The binder covers a surface built from an exposed tryptophan loop, the helix that follows it and an acidic stretch running from a strand into a loop, with a second helix and another loop at the rim. This surface belongs to a GST N-terminal domain-containing protein from Myxococcota.

The target sequence is: MIIYGASWCGPCHQAAAYLKQRGVPFIEKDIEQDGGAAREMQAKLATAGMRGGSIPVLDVRGKVLVGFDERAVDRALGQAL

The starting antibody Fv is: VH: EVKLDETGGGLVQPGRPMKLSCVASGFDFELKRMNWVRQSPEKGLEWVAQILYELLGYETYYSDSVKGRFTISRDDSKSSVYLQMNNLRAEDMGIYYCTSVVSYKTYWGQGTLVTVSA VL: DVVMTQTPLSLPVSLGDQASISCRSSQSLLTGSYGTLLHWYLQKPGQSPKLLIYKVSERASGVPDRFSGSGSGTDFTLKISRVEAEDLGVYFCSQESFMPPTFGGGTKLEIK

Computed backbone of the complex, before any changes:
């Protein structure tokens, strides 16, 4: 589980808090301060046929989501499991 | 070494325009969001505007006090950020700084003074 | 917007005294693995704000160890263990964990 975000991003903070509350292990990657993380995020968006342009971007065990939506995250966790 | 250098301040009459510039160096400018922050005796330090970078669609954000009057822009080929200020008011007077966050530290230029007087 | 409330507004001291400045945010600044982007600045007359402490407690390069920051959540403190003449000026806190960046109203550290 990976959250691509930035230190100033409120929805990114909300996504991290939600996953922590759920007990789901995750890694946060800063696309602003880490160029490798930005390239990694772009590659995953391209493979998923998505354009991006906003953060957070979530990788839920291979399922790519743009933006934070609790219902979308829960669905992706069910599909990946 | 991170450096930010603001220019373009001066004396302007109310209702007139002014454009500020900031030249950046010492970091990956094209990968960082840029801000304008102003300081006045009455209101202290006050965020004014932000522009994101290409990866995030160059989105712009403005404080309510300047929306519709100010426009932030950037030119990545010149490592520069701009603030076009239209219809200036007395309450816009102050020192304008450009800022950026690099390695979780906020860097400030030396500032440029904007004086609004009849 | 996150409101930053700074106290006191003025702090008169003698040289060698300990000084303590409080900054309180209107909401928690905890942000998961990014930590807390709560910063302290010193501004001397005619100068831009100069970074002293970033991320609550990290001293910026060249800042003496008599400056320390602490706190979490909504309550933060800057301490100066032994005030020197070069420490006089106006201190600001700021937060950058949430857009827009917001600032405390300042604390003037001055000689009694």
């Amino acid at each position: 589980m990976i959250i691509y975000g930035a230190s100033w991003c409120g929805p990114c903070h909300q996504a991290a808090a939600y996953l922590k509350q759920r007990g789901v292990p995750f890694i946060e990657k800063d696309i602003e301060q880490d160029g490798g993380a930005a390239r990694e995020m772009q590659a995953k968006l391209a493979t998923a046929g998505m354009r991006g342009g906003s953060i957070p971007v979530l990788d839920v065990r291979g399922k790519v989501l743009v933006g934070f939506d609790e219902r979308a995250v829960d669905r992706a966790l069910g599909q990946a499991l | 070494e991170v450096k930010l250098d603001e220019t373009g301040g001066g004396l302007v009459q109310p209702g007139r325009p002014m454009k500020l510039s900031c030249v950046a160096s010492g970091f990956d400018f094209e990968l960082k969001r840029m801000n304008w922050v102003r300081q006045s005796p009455e209101k202290g330090l006050e965020w004014v505007a932000q522009i994101l970078y290409e990866l995030l669609g160059y989105e712009t954000y403005y404080s309510d006090s300047v929306k519709g009057r100010f426009t932030i822009s950037r030119d990545d080929s010149k490592s520069s950020v701009y603030l076009q200020m239209n219809n200036l008011r007395a309450e816009d007077m102050g020192i304008y700084y450009c800022t950026s966050v690099v390695s979780y530290k906020t860097y400030w230029g030396q500032g440029t003074l904007v004086t609004v007087s009849a | 917007d996150v409101v930053m409330t700074q106290t006191p507004l003025s702090l008169p001291v003698s040289l060698g005294d300990q000084a303590s400045i409080s900054c309180r945010s209107s909401q928690s600044l905890l942000t998961g693995s990014y930590g807390t982007l709560l910063h302290w600045y010193l501004q001397k007359p005619g100068q831009s704000p100069k970074l002293l402490i970033y991320k609550v407690s990290e001293r910026a390069s060249g800042v003496p160890d008599r400056f320390s920051g602490s706190g979490s959540g909504t309550d933060f403190t800057l301490k100066i263990s032994r005030v020197e003449a070069e420490d006089l000026g106006v201190y600001f806190c700021s937060q950058e964990s949430f857009m827009p960046p917001t600032f405390g109203g300042g604390t003037k550290l001055e000689i009694k």

Every structure and every effect on binding described here is computed, and none is measured. Numbering is sequential along each chain. Binder residues carry the label VH or VL, and unlabelled residues are the target's. Each design is made from, and compared with, the best so far, called the reference.

Is VH p.Leu52Glu + VH p.Leu56Ser deleterious to binding? Both leucines rest against Trp8, and VH Leu56 also meets Ser54 and Ile55.

Result: Yes, it is predicted to be severely deleterious. VH Glu52 has no steady contact and VH Ser56 keeps only Ile55. New backbone hydrogen bonds to Gly53 and Ser54 apparently cannot make up for stripping the nonpolar cover from Trp8.

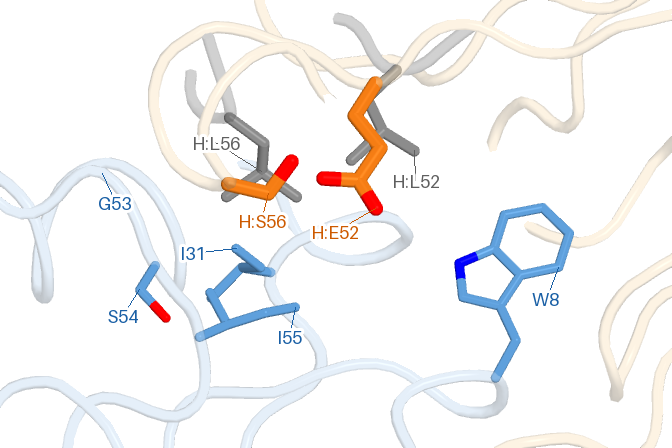
VH p.Leu52Glu + VH p.Leu56Ser near Trp8 and Ile55, with old side chains gray, new ones orange and target residues blue. These views use one predicted model apiece and draw its polar contacts as dashes; only those that persist from model to model count as bonds in the text.

How does VH p.Gly57Asn + VL p.Gly32Tyr alter the interaction? These glycines only graze Gly53 and Glu28, respectively.

Result: The modelled interaction is enhanced, and this becomes the reference. VH Asn57 still only grazes Gly53, while VL Tyr32 lies against Ala16, Ala17 and Lys20. Covering this helix face plausibly helps, although neither replacement is tested alone.

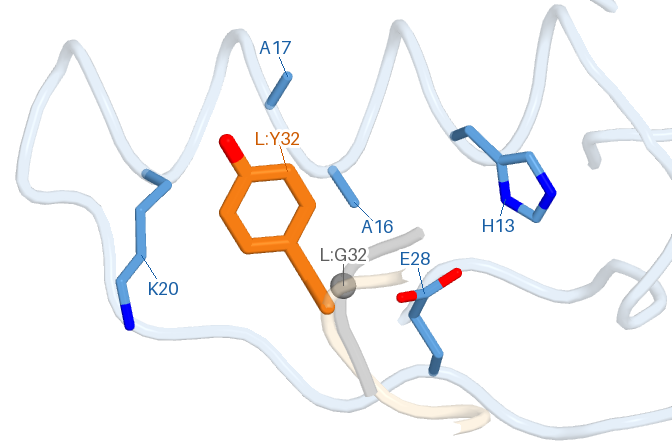
VL p.Gly32Tyr beside Ala16, Ala17 and Lys20.

If built, would VH p.Tyr53Phe + VL p.Phe98Tyr beat the reference? VH Tyr53 touches Ile31 and Glu32 and hydrogen-bonds to the latter; VL Phe98 touches His13.

Result: Most likely yes, by prediction, and both replacements are carried forward. VH Phe53 keeps both neighbours without the hydrogen bond, VL Tyr98 adds Gly10, and VH Lys32 and VH Arg33 engage Glu32 further. A closer fit at either site could explain the gain.

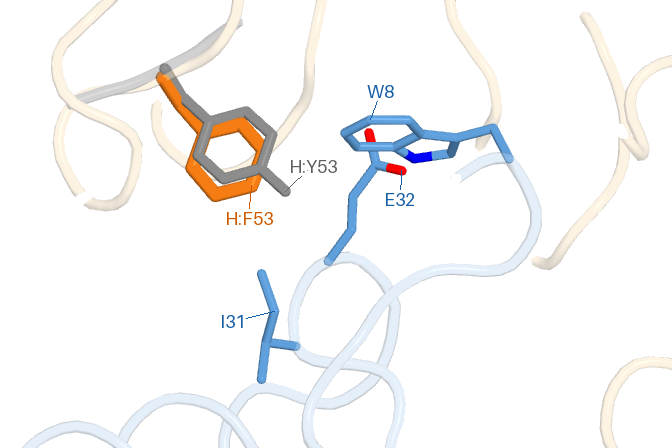
VH p.Tyr53Phe beside Trp8, Ile31 and Glu32.

Is VH p.Phe53Met + VL p.Ser33Thr deleterious? The phenylalanine covers Ile31 and Glu32, and the serine hydrogen-bonds to Glu28 through both backbone and side chain.

Result: No, it is predicted to be neutral, and the reference stands. VH Met53 lets go of Ile31 and VL Thr33 loses the backbone bond, but a new bond from VL Tyr34 to Glu28 may compensate.

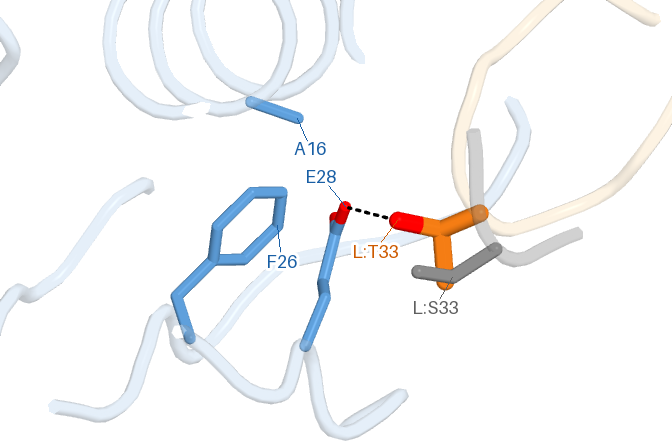
VL p.Ser33Thr beside Ala16, Phe26 and Glu28.

What does VH p.Arg33Tyr + VL p.Glu96Asn do to the interaction? The arginine lies against Trp8 and forms a salt bridge with Glu32; the glutamate just brushes Ser7 and Trp8.

Result: The computed interaction is greatly diminished. VH Tyr33 preserves the packing and a backbone bond to Glu32, and VL Asn96 stays peripheral. The likeliest cause is the lost salt bridge, which an uncharged ring cannot supply.

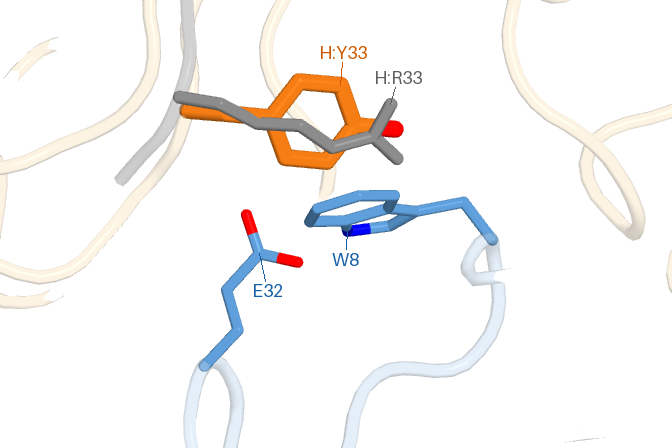
VH p.Arg33Tyr beside Trp8 and Glu32.

Would VH p.Lys32Arg + VL p.Tyr34His outdo the reference? The lysine bonds to the backbone of Glu32 and touches Gln33. The tyrosine bonds to the backbone of Ala6 and sits among Ser7, His13, Glu28 and Asp30.

Result: Probably not; it is expected to fall short. VH Arg32 loses Gln33, and VL His34 gains a bond to Glu28 but gives up His13 and the Ala6 bond. Its loop neighbours also lose contacts, suggesting that the smaller ring seats the loop less well.

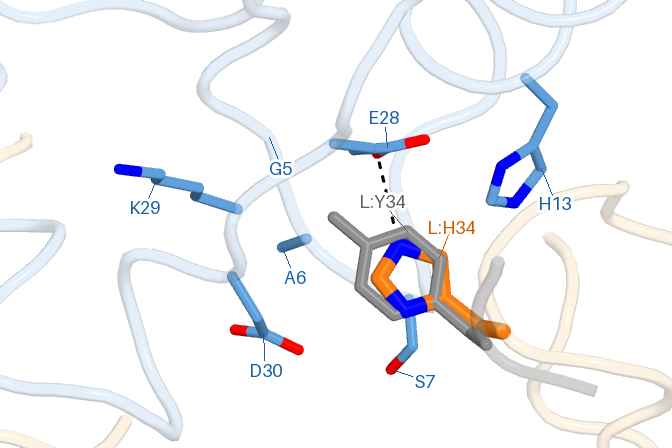
VL p.Tyr34His among Ala6, Ser7, His13, Glu28 and Asp30.

Does VH p.Leu55Asp + VH p.Val102His harm binding? The leucine leans on Ala38, Met41 and Gln42, while the valine hardly reaches Gln33.

Result: Yes, it is predicted to be deleterious. VH Asp55 hydrogen-bonds to Gln42 but leaves Ala38 and Met41, and VH His102 remains marginal. A carboxylate probably suits this largely nonpolar helix patch poorly.

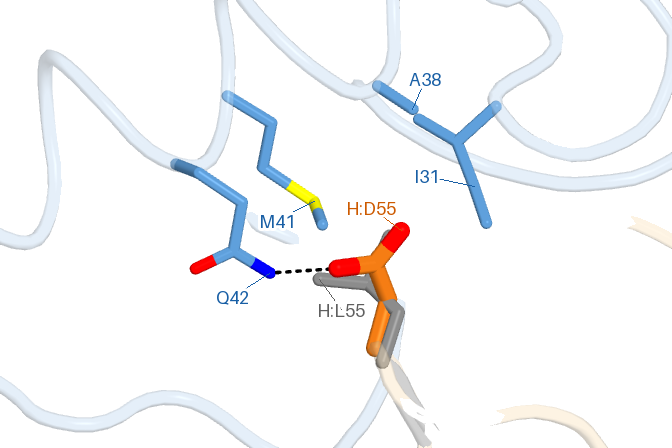
VH p.Leu55Asp beside Ala38, Met41 and Gln42.

How does VH p.Met34Ile + VL p.Tyr98Phe change the interaction? The methionine has no lasting target contact, and the tyrosine meets Gly10 and His13.

Result: The modelled interaction is essentially unaltered, and neither replacement is kept. VH Ile34 makes no steady contact, VL Phe98 retains only His13, and VH Asn57 settles against Gly53. The hydroxyl of VL Tyr98 seems dispensable, hinting that VH Phe53 mattered more in their shared gain.

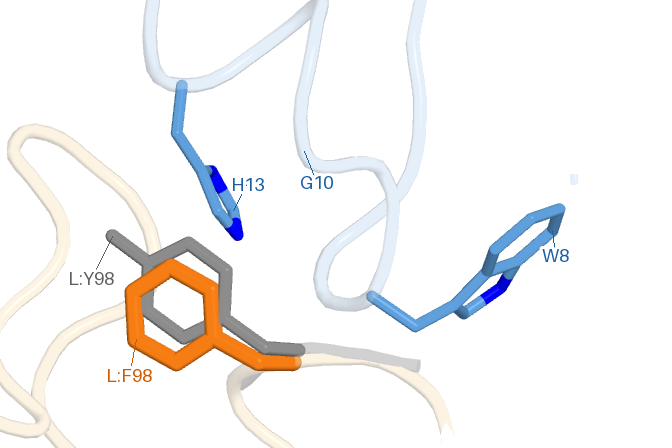
VL p.Tyr98Phe beside Trp8, Gly10 and His13.

Assuming VH p.Ser103Asn + VL p.Glu96Gly were built, would it beat the reference? The serine's backbone bonds to Gln33, and the glutamate lies at the fringe of Ser7 and Trp8.

Result: Probably not; they are predicted to be even, so the reference stays. VH Asn103 keeps the bond, as is reasonable for a main-chain contact, and VL Gly96 remains at the fringe. This tolerance strengthens the suspicion that losing VH Arg33 caused the earlier large drop.

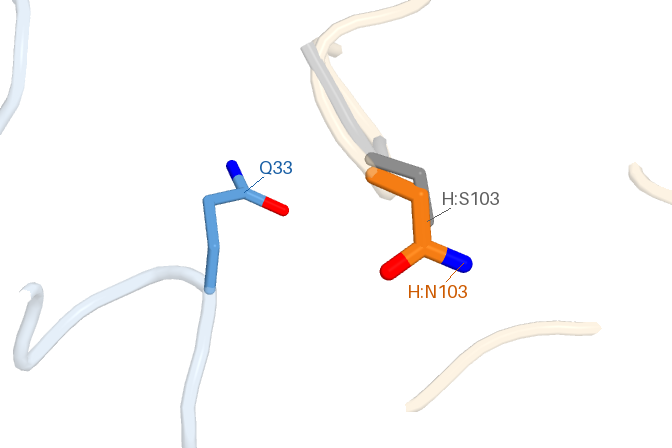
VH p.Ser103Asn beside Gln33.

Is VH p.Lys32Tyr + VL p.Ser33Thr deleterious? The lysine touches Glu32 and Gln33 and bonds to the Glu32 backbone, while the serine holds Glu28.

Result: Yes, predicted binding is weaker. VH Tyr32 keeps the packing but loses the hydrogen bond. VL Thr33 behaves as it did in an earlier neutral design, so the loss of the lysine's flexible hydrogen-bond donor is the likelier cause.

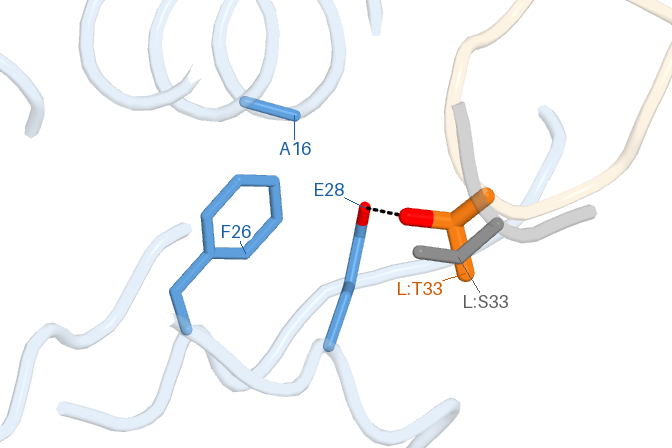
VL p.Ser33Thr with Ala16, Phe26 and Glu28.

How does VL p.Ser33Asn + VL p.Ser97Arg affect the interaction? The first serine hydrogen-bonds to Glu28, and the second uses its backbone to bond to His13.

Result: The computed interaction is about the same, and the reference is retained. VL Asn33 and VL Arg97 touch those same partners without the bonds. Either these bonds contribute little, or a new one from VH Asn57 to the Gly53 backbone helps offset their loss.

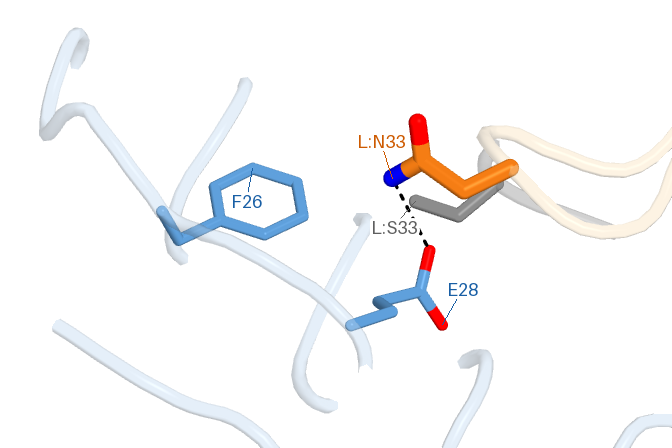
VL p.Ser33Asn beside Phe26 and Glu28.

Would VH p.Leu31Lys + VL p.Met99Ser bind better than the reference? The leucine skims Glu32, and the methionine rests on Trp8.

Result: Most likely yes, as modelled, and it becomes the reference. VL Ser99 still touches Trp8 and adds a backbone-to-backbone hydrogen bond with it, perhaps because a small side chain lets the loops approach. VH Lys31 sits near the like-charged Arg39, which does not explain a gain, and the two effects are not separated.

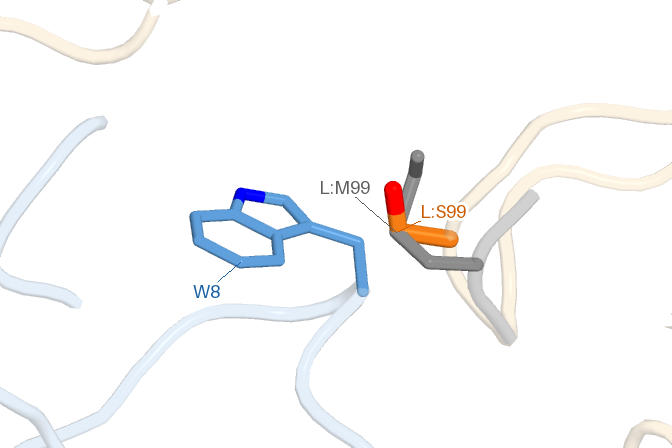
VL p.Met99Ser beside Trp8.

Is VH p.Arg33Ser + VL p.Tyr32Leu harmful to binding? The arginine spans Trp8 and Glu32, and the tyrosine covers Ala16, Ala17 and Lys20.

Result: Yes, it is computed to be deleterious. VL Leu32 covers the same helix residues, whereas VH Ser33 leaves Trp8 and trades the salt bridge for a hydrogen bond. Again, Glu32 appears to prefer a long, positively charged partner.

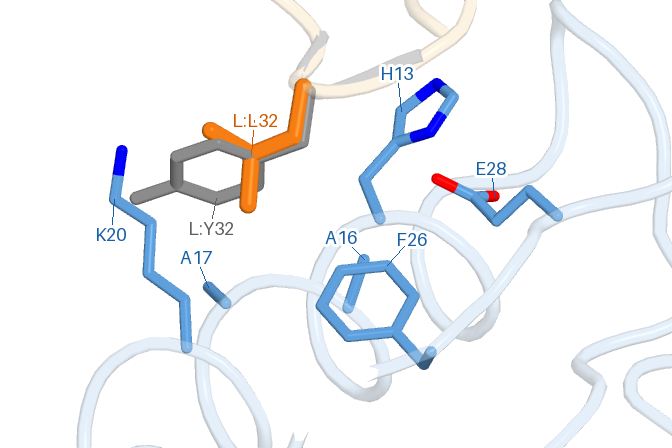
VL p.Tyr32Leu beside Ala16, Ala17 and Lys20.

How does VL p.Ser33Thr + VL p.Ala60Phe alter the interaction? The serine bonds to Glu28, and the alanine has no stable contact with the target.

Result: It leaves the predicted interaction much as it was and is not carried forward. VL Phe60 finds no steady partner. VL Thr33 again loses the backbone bond to Glu28 while VL Tyr34 gains a bond there, apparently an even exchange.

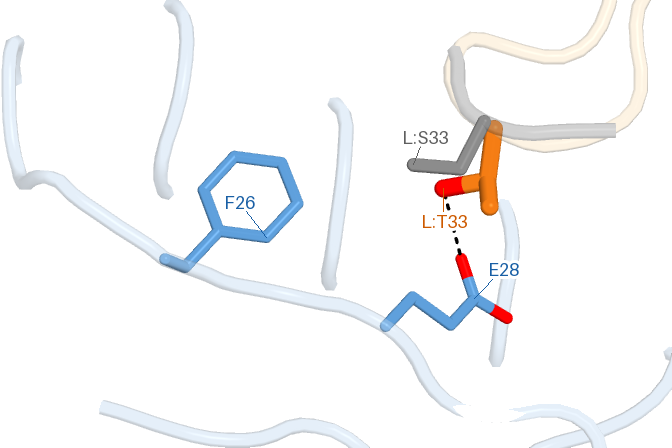
VL p.Ser33Thr beside Phe26 and Glu28.

If built, would VH p.Leu52His + VL p.Tyr34Ile surpass the reference? The leucine touches Trp8, and the tyrosine nestles among Ala6, Ser7, His13, Glu28 and Asp30.

Result: Probably not; it is predicted to fall short. VH His52 still meets Trp8, but VL Ile34 reaches only Ser7 and Glu28, and the salt bridge from VH Arg33 to Glu32 disappears. Poorer filling by isoleucine, a disturbance from histidine, or both could be responsible.

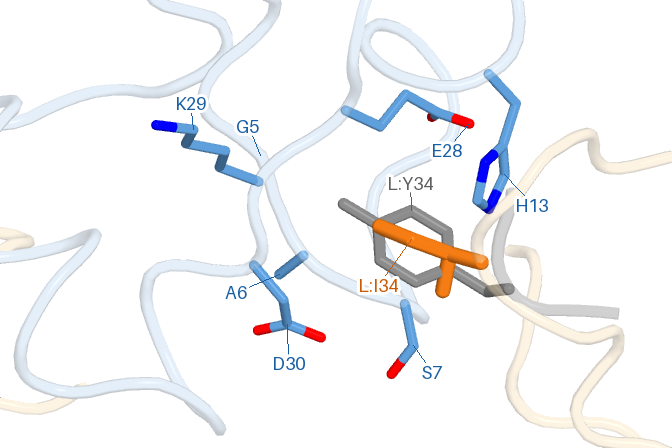
VL p.Tyr34Ile among Ala6, Ser7, His13, Glu28 and Asp30.

The best design overall carries VH p.Leu31Lys + VH p.Tyr53Phe + VH p.Gly57Asn + VL p.Gly32Tyr + VL p.Phe98Tyr + VL p.Met99Ser. It is predicted to bind far better than the starting antibody, and its interface is modelled with confidence.

Its sequence is: VH: EVKLDETGGGLVQPGRPMKLSCVASGFDFEKKRMNWVRQSPEKGLEWVAQILFELLNYETYYSDSVKGRFTISRDDSKSSVYLQMNNLRAEDMGIYYCTSVVSYKTYWGQGTLVTVSA VL: DVVMTQTPLSLPVSLGDQASISCRSSQSLLTYSYGTLLHWYLQKPGQSPKLLIYKVSERASGVPDRFSGSGSGTDFTLKISRVEAEDLGVYFCSQESYSPPTFGGGTKLEIK

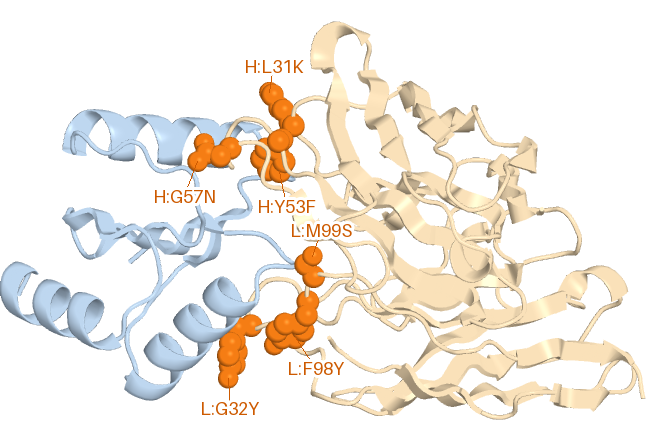
The final complex, with the target pale blue, the binder pale orange and side chains that differ from the start as orange spheres.

What, then, does this target want from a binder? Because the replacements come in pairs, the lessons for single positions are inferences. The predictions favor VH Arg33 and VH Lys32 facing Glu32, leucines at VH 52 and VH 56 around Trp8, and nonpolar side chains at VH 53 and VH 55 toward Ile31 and the Met41 helix. They also favor the broad ring of VL Tyr34 between the tryptophan loop and the acidic strand, a bulky residue such as VL Tyr32 over Ala16 and Ala17, and probably a small one at VL 99, whose backbone pairs with Trp8.

VL 33, VL 98 and VH 103 tolerate modest changes. The predictions disfavor removing the positive charges facing Glu32, shrinking VL Tyr34, and putting acidic or small polar side chains in place of the leucines at VH 52, VH 55 and VH 56, even when new hydrogen bonds appear in return.